Mutations in a minibinder against a Congregibacter DUF4174 protein

Target, a DUF4174 domain-containing protein from unclassified Congregibacter: MGIVGRFCAVDATLECLFESPHPVKKLLFSVLCAGLCMRALAQEPTMISDLRDLQWQHRILVLNEPHNPEALFERLSTNAAAFDERRLIWFVLHGGTVQTNYPETPGDELSTNIRSQLNAGLNEALLIGLDGGVKARGNRLDLEALYAMIDAMPMRRAEQRE

Starting binder, 84 residues: NEGMSEEEMFREFLEEFREFLKEKGMSEEMVDLFFKDMFEDDPEIEKVMRAFHRELRKIKNPGKYKKMFRRFAEQMLEQFKLWF

In silico complex, binder last:
């Protein structure tokens, strides 16, 4: 539970406290600064709004406007362990919504940002590497071929040797 | 860098490259693996990095130095795009 409140976004308020030499206000400043620091440290985005935030942390599979979303979600769910092993996060764009296996909730801007960054066609799948580059794309999602492609990457092999 | 040998200066340059990779989001372990495999995979890579480092040392302006270093580091990563 936050001591100073959930958000302390006003820098002008903090600067006003700096101007007072009063000991009580210095104590309040210490509590406010501790809360602000904890807020900054604990203020991780609870939403994912841009795939570039995953660069160098995850490989990404983007699935744009799949013809059969229900069947696709079942395949992705069945393959969760294989995805986790490869640090592979999927994003399915269907209409104006985005679904994902990433633990953070998709932000309002995510669909727009993905569409502006990628020129994905209808029912197309794109594999994005750790570096943010498109490594493969096509209209037929073959998960075994996808895994083979990822597993051939030197950094994937290095991860497995850890 | 007064009193540093050519080898010591090159090692310091490699540390800058490691920091660049960590700024990109790579973990320490990923950076270690990348560097180890990079030099073992192709000895010409070290030759290229030493040649670039030699040219980079001629730049006295810190801002220009940093800009040129970043451009080179990103170009090196591009050459390894199939690794990721």
């Amino acid at each position: 539970m936050g001591i100073v409140g959930r958000f302390c976004a006003v820098d002008a308020t903090l600067e006003c406290l700096f101007e007072s030499p009063h000991p009580v206000k210095k104590l309040l400043f210490s509590v406010l600064c501790a809360g602000l620091c904890m807020r900054a440290l604990a203020q991780e985005p609870t939403m994912i709004s841009d795939l570039r935030d995953l660069q160098w942390q995850h490989r990404i599979l983007v699935l744009n406007e799949p013809h059969n979303p229900e069947a696709l979600f079942e395949r992705l769910s069945t393959n969760a362990a294989a995805f986790d092993e490869r640090r592979l996060i999927w994003f399915v764009l269907h209409g104006g919504t985005v679904q994902t296996n990433y633990p953070e909730t998709p932000g309002d801007e995510l669909s727009t940002n993905i569409r502006s960054q990628l020129n994905a066609g209808l029912n197309e799948a794109l594999l994005i590497g750790l570096d943010g580059g498109v490594k493969a794309r096509g209209n037929r999602l073959d998960l075994e071929a996808l895994y083979a492609m990822i597993d051939a990457m030197p950094m994937r092999r290095a991860e497995q040797r850890e | 860098n007064e009193g540093m040998s050519e080898e010591e200066m090159f090692r310091e340059f490699l540390e800058e490259f490691r920091e660049f990779l960590k700024e990109k989001g790579m973990s320490e372990e990923m950076v270690d693996l990348f560097f180890k495999d990079m030099f073992e995979d192709d000895p010409e890579i070290e030759k290229v990095m030493r040649a670039f480092h030699r040219e980079l040392r001629k730049i006295k302006n810190p801002g220009k130095y940093k800009k040129m270093f970043r451009r080179f580091a990103e170009q090196m990563l591009e050459q390894f795009k199939l690794w990721f």

The target site combines loop residues Trp56, Leu130 and Asp131 with a helical stretch bearing Pro154, Met155, Ala158 and Arg161. The binder's second helix lies along that stretch, its Met26 meets target Trp56, and its terminal Trp83 and Phe84 sit around target Met155. All structures and outcomes here are computed, not measured, and real binding may differ.

Is the p.Met26His variant predicted to bind more strongly than the starting design?

Result: No, it is predicted to be weaker. In a binder loop, Met26 rests against target Trp56. The histidine variant cannot be placed reliably on the target, so loss of a flexible, nonpolar contact is only a possible cause. The starting design remains the current lead.

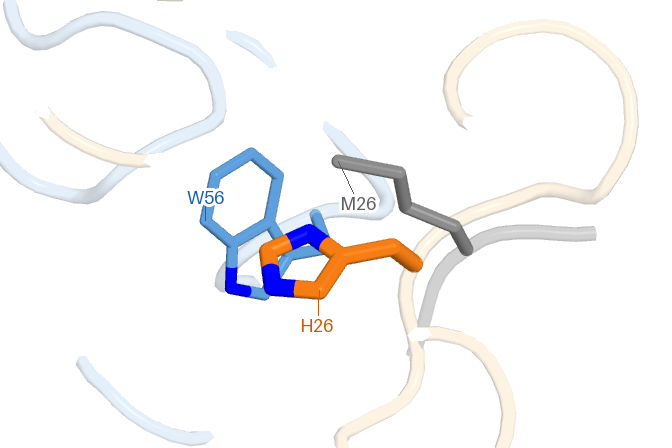
p.Met26His overlaid on the earlier pose beside target Trp56, with the old side chain gray, the new one orange and the target residue blue. The close-ups each come from a single predicted structure, whose polar contacts are dashed; the description keeps to bonds found in a majority of the models.

Should p.Leu82Gly be considered a gain-of-binding variant?

Result: Yes, it gains predicted binding and becomes the current lead. Leu82, in the binder's fourth helix, only grazes target Lys135, Met153 and Pro154, as does glycine. The binder shifts, so glycine's flexibility may let the neighboring terminal residues settle better.

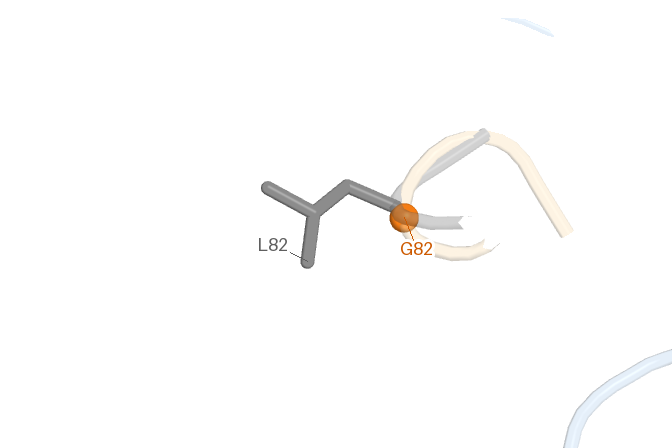
p.Leu82Gly, with the old binder overlaid on the new pose.

What is the predicted effect of p.Asp37Ala on binding?

Result: Positive, and the mutation is kept. Asp37 in the binder's second helix forms a salt bridge with target Arg161, whereas alanine nestles against target Pro154. As the binder moves, its Glu40 pairs with target Arg161 and its Asp41 with target Arg157. These gains apparently outweigh losing binder Gly25's backbone hydrogen bond to target Gln57 and binder Trp83's packing against target Met155.

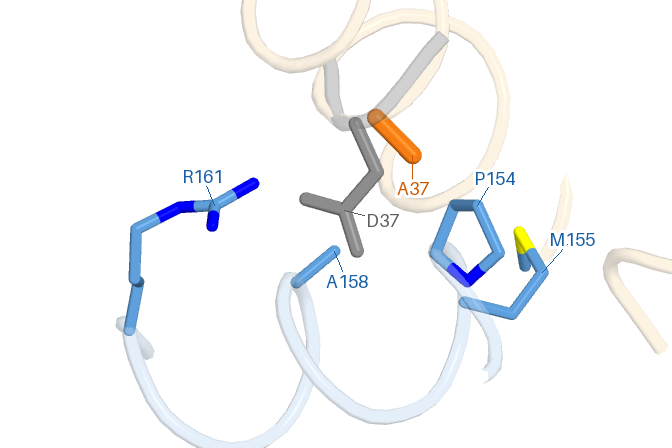
p.Asp37Ala in the new pose, near target Pro154, Met155, Ala158 and Arg161.

Is p.Trp83Tyr predicted to strengthen or weaken binding?

Result: It is predicted to strengthen it, and joins the current lead. Both residues lie against target Pro154 and share a backbone hydrogen bond with target Met155. Binder Ala37 now also reaches that methionine, suggesting that tyrosine allows a closer fit while still covering the proline.

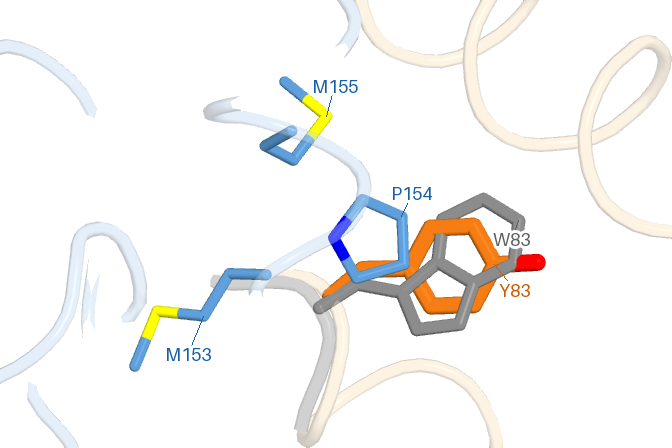
p.Trp83Tyr beside target Met153, Pro154 and Met155.

How would p.Phe84Ile change the interaction with the target?

Result: It is predicted to weaken it greatly, and is dropped. Isoleucine keeps phenylalanine's contacts with target Trp56, Leu130, Asp131 and Met155, but loses the backbone hydrogen bond to Leu130. The binder shifts, and its Lys24 loses a backbone hydrogen bond to target Trp56. Branching close to the backbone may push the terminus out of position.

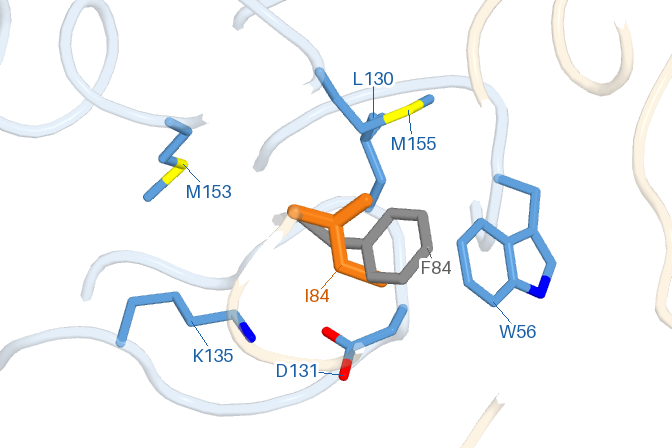
p.Phe84Ile among target Trp56, Leu130, Asp131 and Met155.

Is the p.Lys67Glu variant a stronger binder?

Result: No, it is predicted to bind about as well, so Lys67 stays. Neither residue makes a lasting target contact from this part of the binder's fourth helix, which probably explains why reversing the charge matters little.

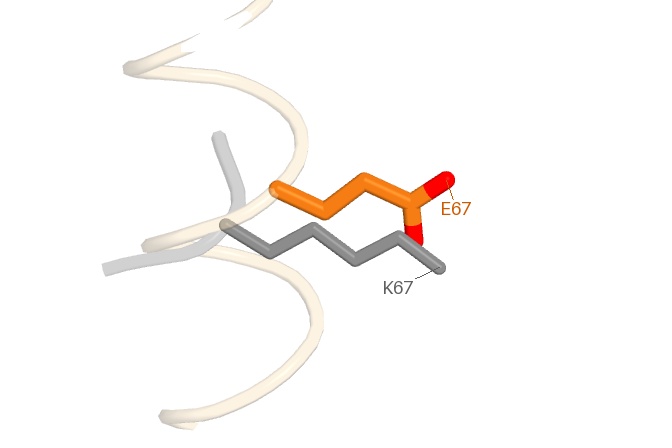
p.Lys67Glu, with no target residue close enough to draw.

Does p.Phe84Met count as a gain-of-binding variant?

Result: No, predicted binding falls sharply, and Phe84 stays. Methionine retains contact with target Trp56, Leu130 and Asp131, keeps the backbone bond to Leu130 and adds one to target Arg59. However, it no longer touches target Met155, suggesting that hydrogen bonds alone cannot anchor the terminus.

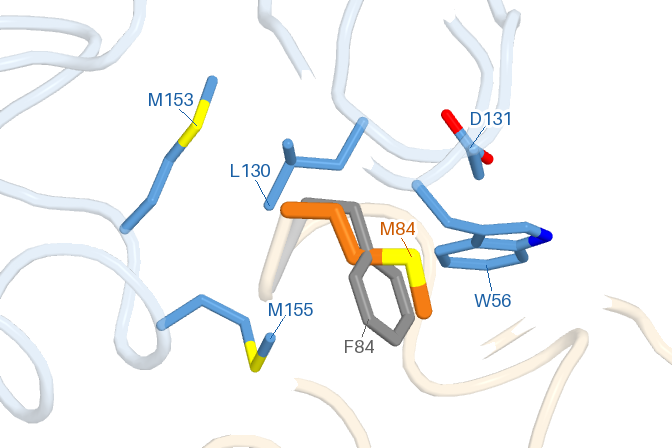
p.Phe84Met in the new pose, among target Trp56, Leu130, Asp131 and Met155.

What is the expected effect of p.Lys36Val on binding?

Result: Neutral, so the current lead is unchanged. Lys36 in the binder's second helix forms a salt bridge with target Glu162 but also sits near positively charged target Arg161. Valine only brushes target Ala158 and Arg161. Removing an attraction and a repulsion together may cancel out.

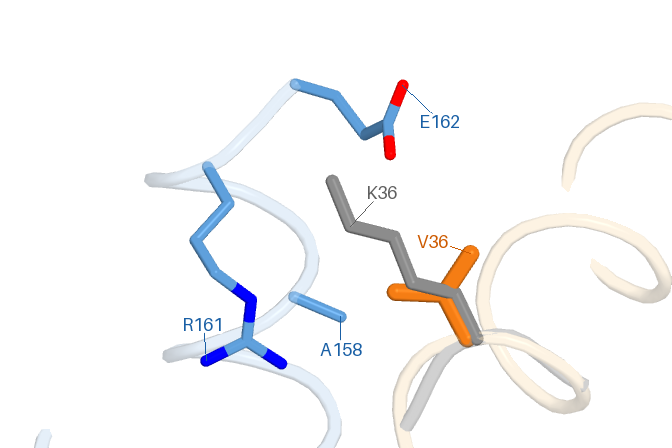
p.Lys36Val near target Ala158, Arg161 and Glu162.

Is p.Met26Phe expected to strengthen or weaken binding?

Result: It is expected to weaken it greatly, and is not kept. Phenylalanine still meets target Trp56, but the binder moves and its Leu33 loses contact with target Glu162. Together with the histidine result, this suggests that a flexible chain fits here better than a rigid ring.

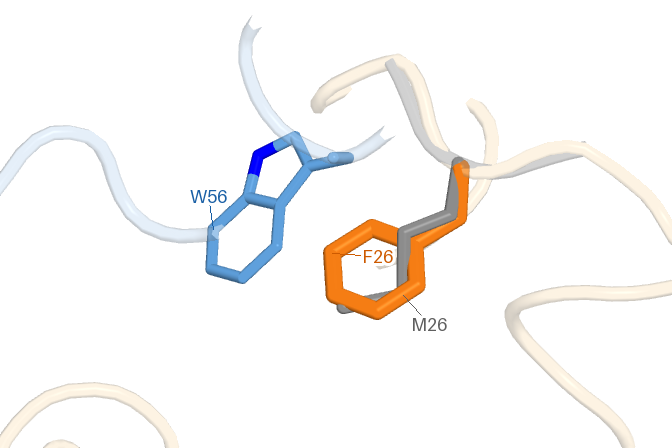
p.Met26Phe in the new pose, beside target Trp56.

How would p.Tyr83His alter the interaction?

Result: The modelled interaction is much weaker, so Tyr83 stays. Histidine preserves the contact with target Pro154 and the backbone bond with target Met155, while the binder shifts and its Met30 reaches target Arg87. These contacts do not explain the loss, though a smaller, more polar ring may cover proline less well.

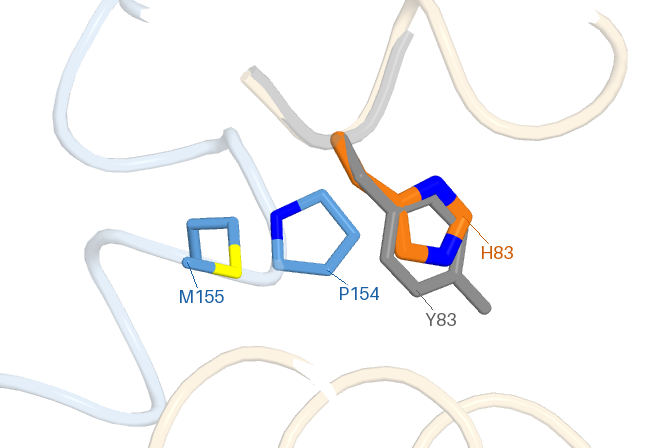
p.Tyr83His beside target Pro154 and Met155.

Does p.Glu29Asp make a stronger binder?

Result: No, predicted binding is about the same, and Glu29 is retained. This glutamate in the binder's second helix forms a salt bridge with target Arg87, while the shorter aspartate has no consistent partner. The bridge therefore seems to contribute little.

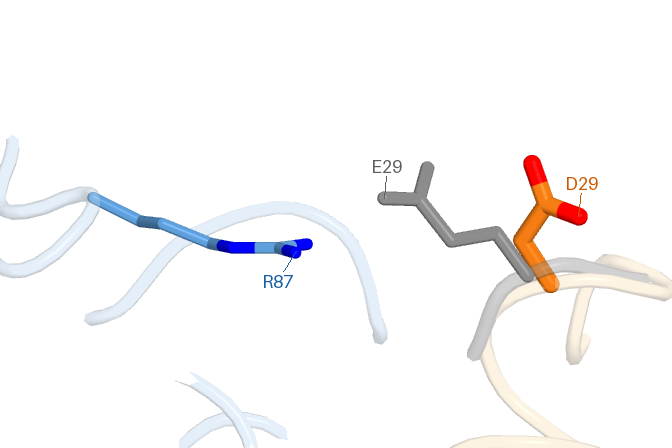
p.Glu29Asp near target Arg87.

Should p.Asp41Glu be considered a gain-of-binding variant?

Result: Yes, predicted binding improves, and it becomes the current lead. Both acids, in the binder's second helix, touch target Pro154 and pair with target Arg157. Glutamate also forms a salt bridge with target Arg161, plausibly because its extra methylene brings both arginines within reach.

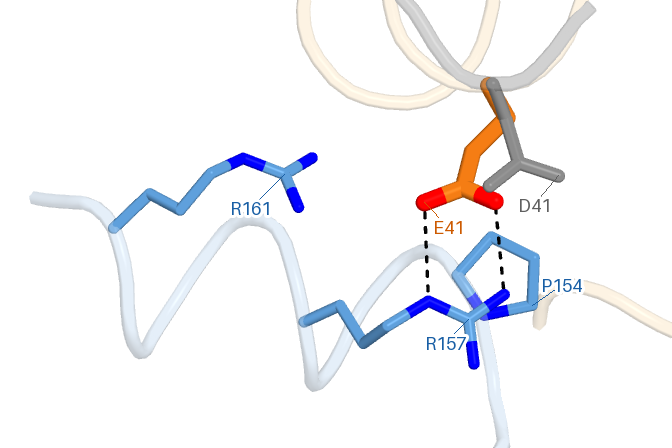
p.Asp41Glu with target Pro154, Arg157 and Arg161.

What is the computed effect of p.Ala51Glu on binding?

Result: Neutral, and Ala51 stays. Neither residue steadily engages the target from the binder's third helix, so the added charge presumably has nothing to act on.

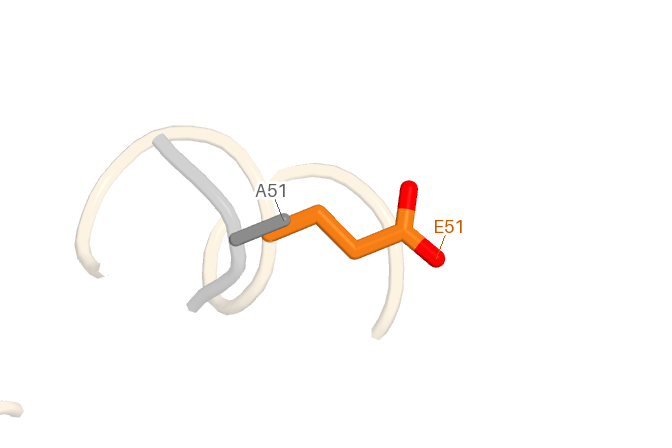
p.Ala51Glu, with no target residue near enough to show.

Is p.Phe84Glu predicted to strengthen or weaken binding?

Result: Neither; predicted binding stays about the same, and the current lead keeps Phe84. Glutamate gives up packing against target Leu130 and Asp131 but touches target Trp56, Pro154 and Met155. It keeps the backbone bond to Leu130 and hydrogen-bonds to the backbone of Met155. In the shifted pose, binder Met30, Lys36 and Glu40 gain contacts, while binder Lys24, Leu33 and Tyr83 lose some. Unlike isoleucine and methionine, glutamate holds both the Leu130 bond and the Met155 contact, which may be why it is tolerated.

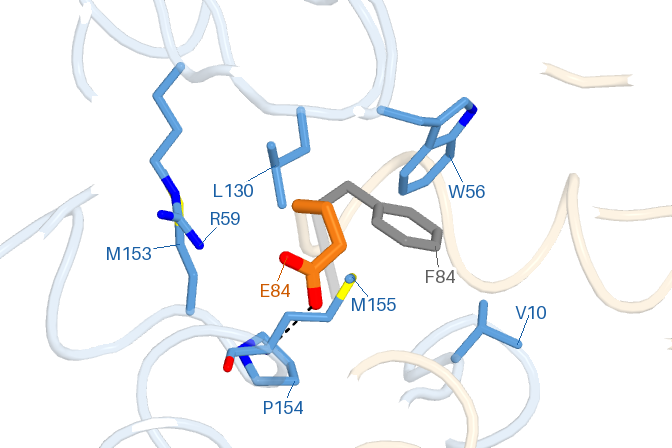
p.Phe84Glu in the new pose, among target Trp56, Arg59, Leu130, Pro154 and Met155.

How would p.Gly25Ile change the interaction with the target?

Result: It is predicted to weaken it severely, and is discarded. Either residue only skims target Trp56 from the binder loop, so direct contacts offer no explanation. The binder shifts, perhaps because the loop needs a backbone shape that glycine adopts more easily.

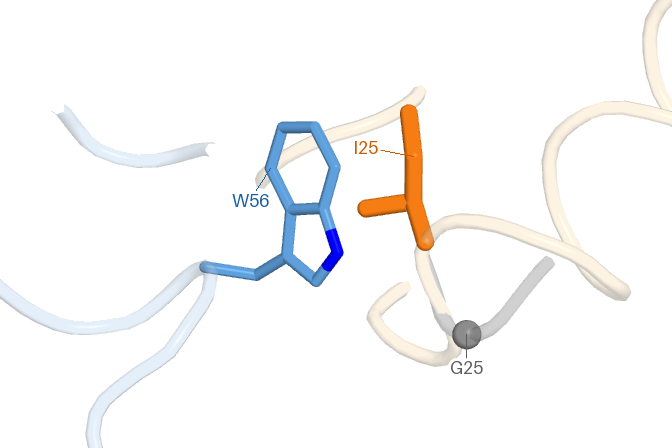
p.Gly25Ile in the new pose, beside target Trp56.

Is the p.Leu33Glu variant a stronger binder?

Result: No, it is predicted to be weaker, so Leu33 stays. From the binder's second helix, leucine lies against target Met155, Ala158, Glu159 and Glu162. Glutamate gains a salt bridge with target Arg87, but loses Met155 and brings negative charge near both target glutamates. Those costs seem to dominate, even though the shifted pose brings binder Met30 against target Gln57 and binder Leu77 against target Trp56.

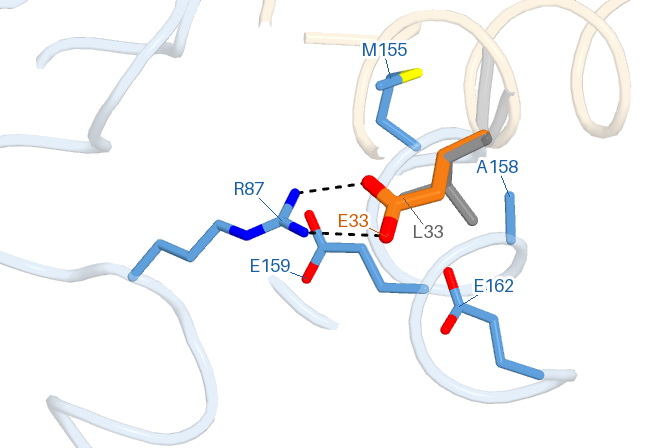
p.Leu33Glu in the new pose, near target Arg87, Met155, Ala158, Glu159 and Glu162.

The best design overall carries p.Asp37Ala/p.Asp41Glu/p.Leu82Gly/p.Trp83Tyr. It is predicted to bind far better than the starting design, and its interface is modelled with confidence.

Final sequence: NEGMSEEEMFREFLEEFREFLKEKGMSEEMVDLFFKAMFEEDPEIEKVMRAFHRELRKIKNPGKYKKMFRRFAEQMLEQFKGYF

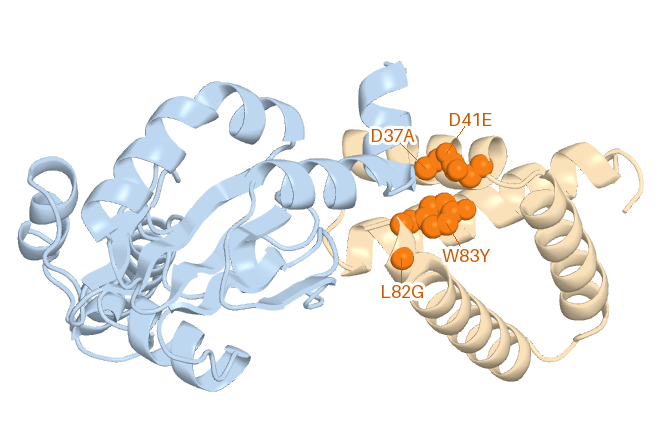
The final complex, with the target pale blue, the binder pale orange and side chains that differ from the start as orange spheres.

Against this target, the predictions favor nonpolar contact around its Pro154 and Met155, supplied by binder Leu33, Phe34, a small Ala37 and Tyr83, whose ring does better than tryptophan and much better than histidine. Beside that patch, they favor acids that reach target Arg157 and Arg161, with binder Glu41 spanning both and binder Glu40 joining the latter. At the binder's terminus, they favor glycine at 82 and a residue at 84 that touches target Trp56 and Met155 while bonding to the backbone of target Leu130, as phenylalanine and glutamate do. The binder loop next to target Trp56 fares best with Gly25 and a flexible Met26. The changes to avoid in the binder are isoleucine at 25, histidine or phenylalanine at 26, glutamate at 33, histidine at 83, and isoleucine or methionine at 84.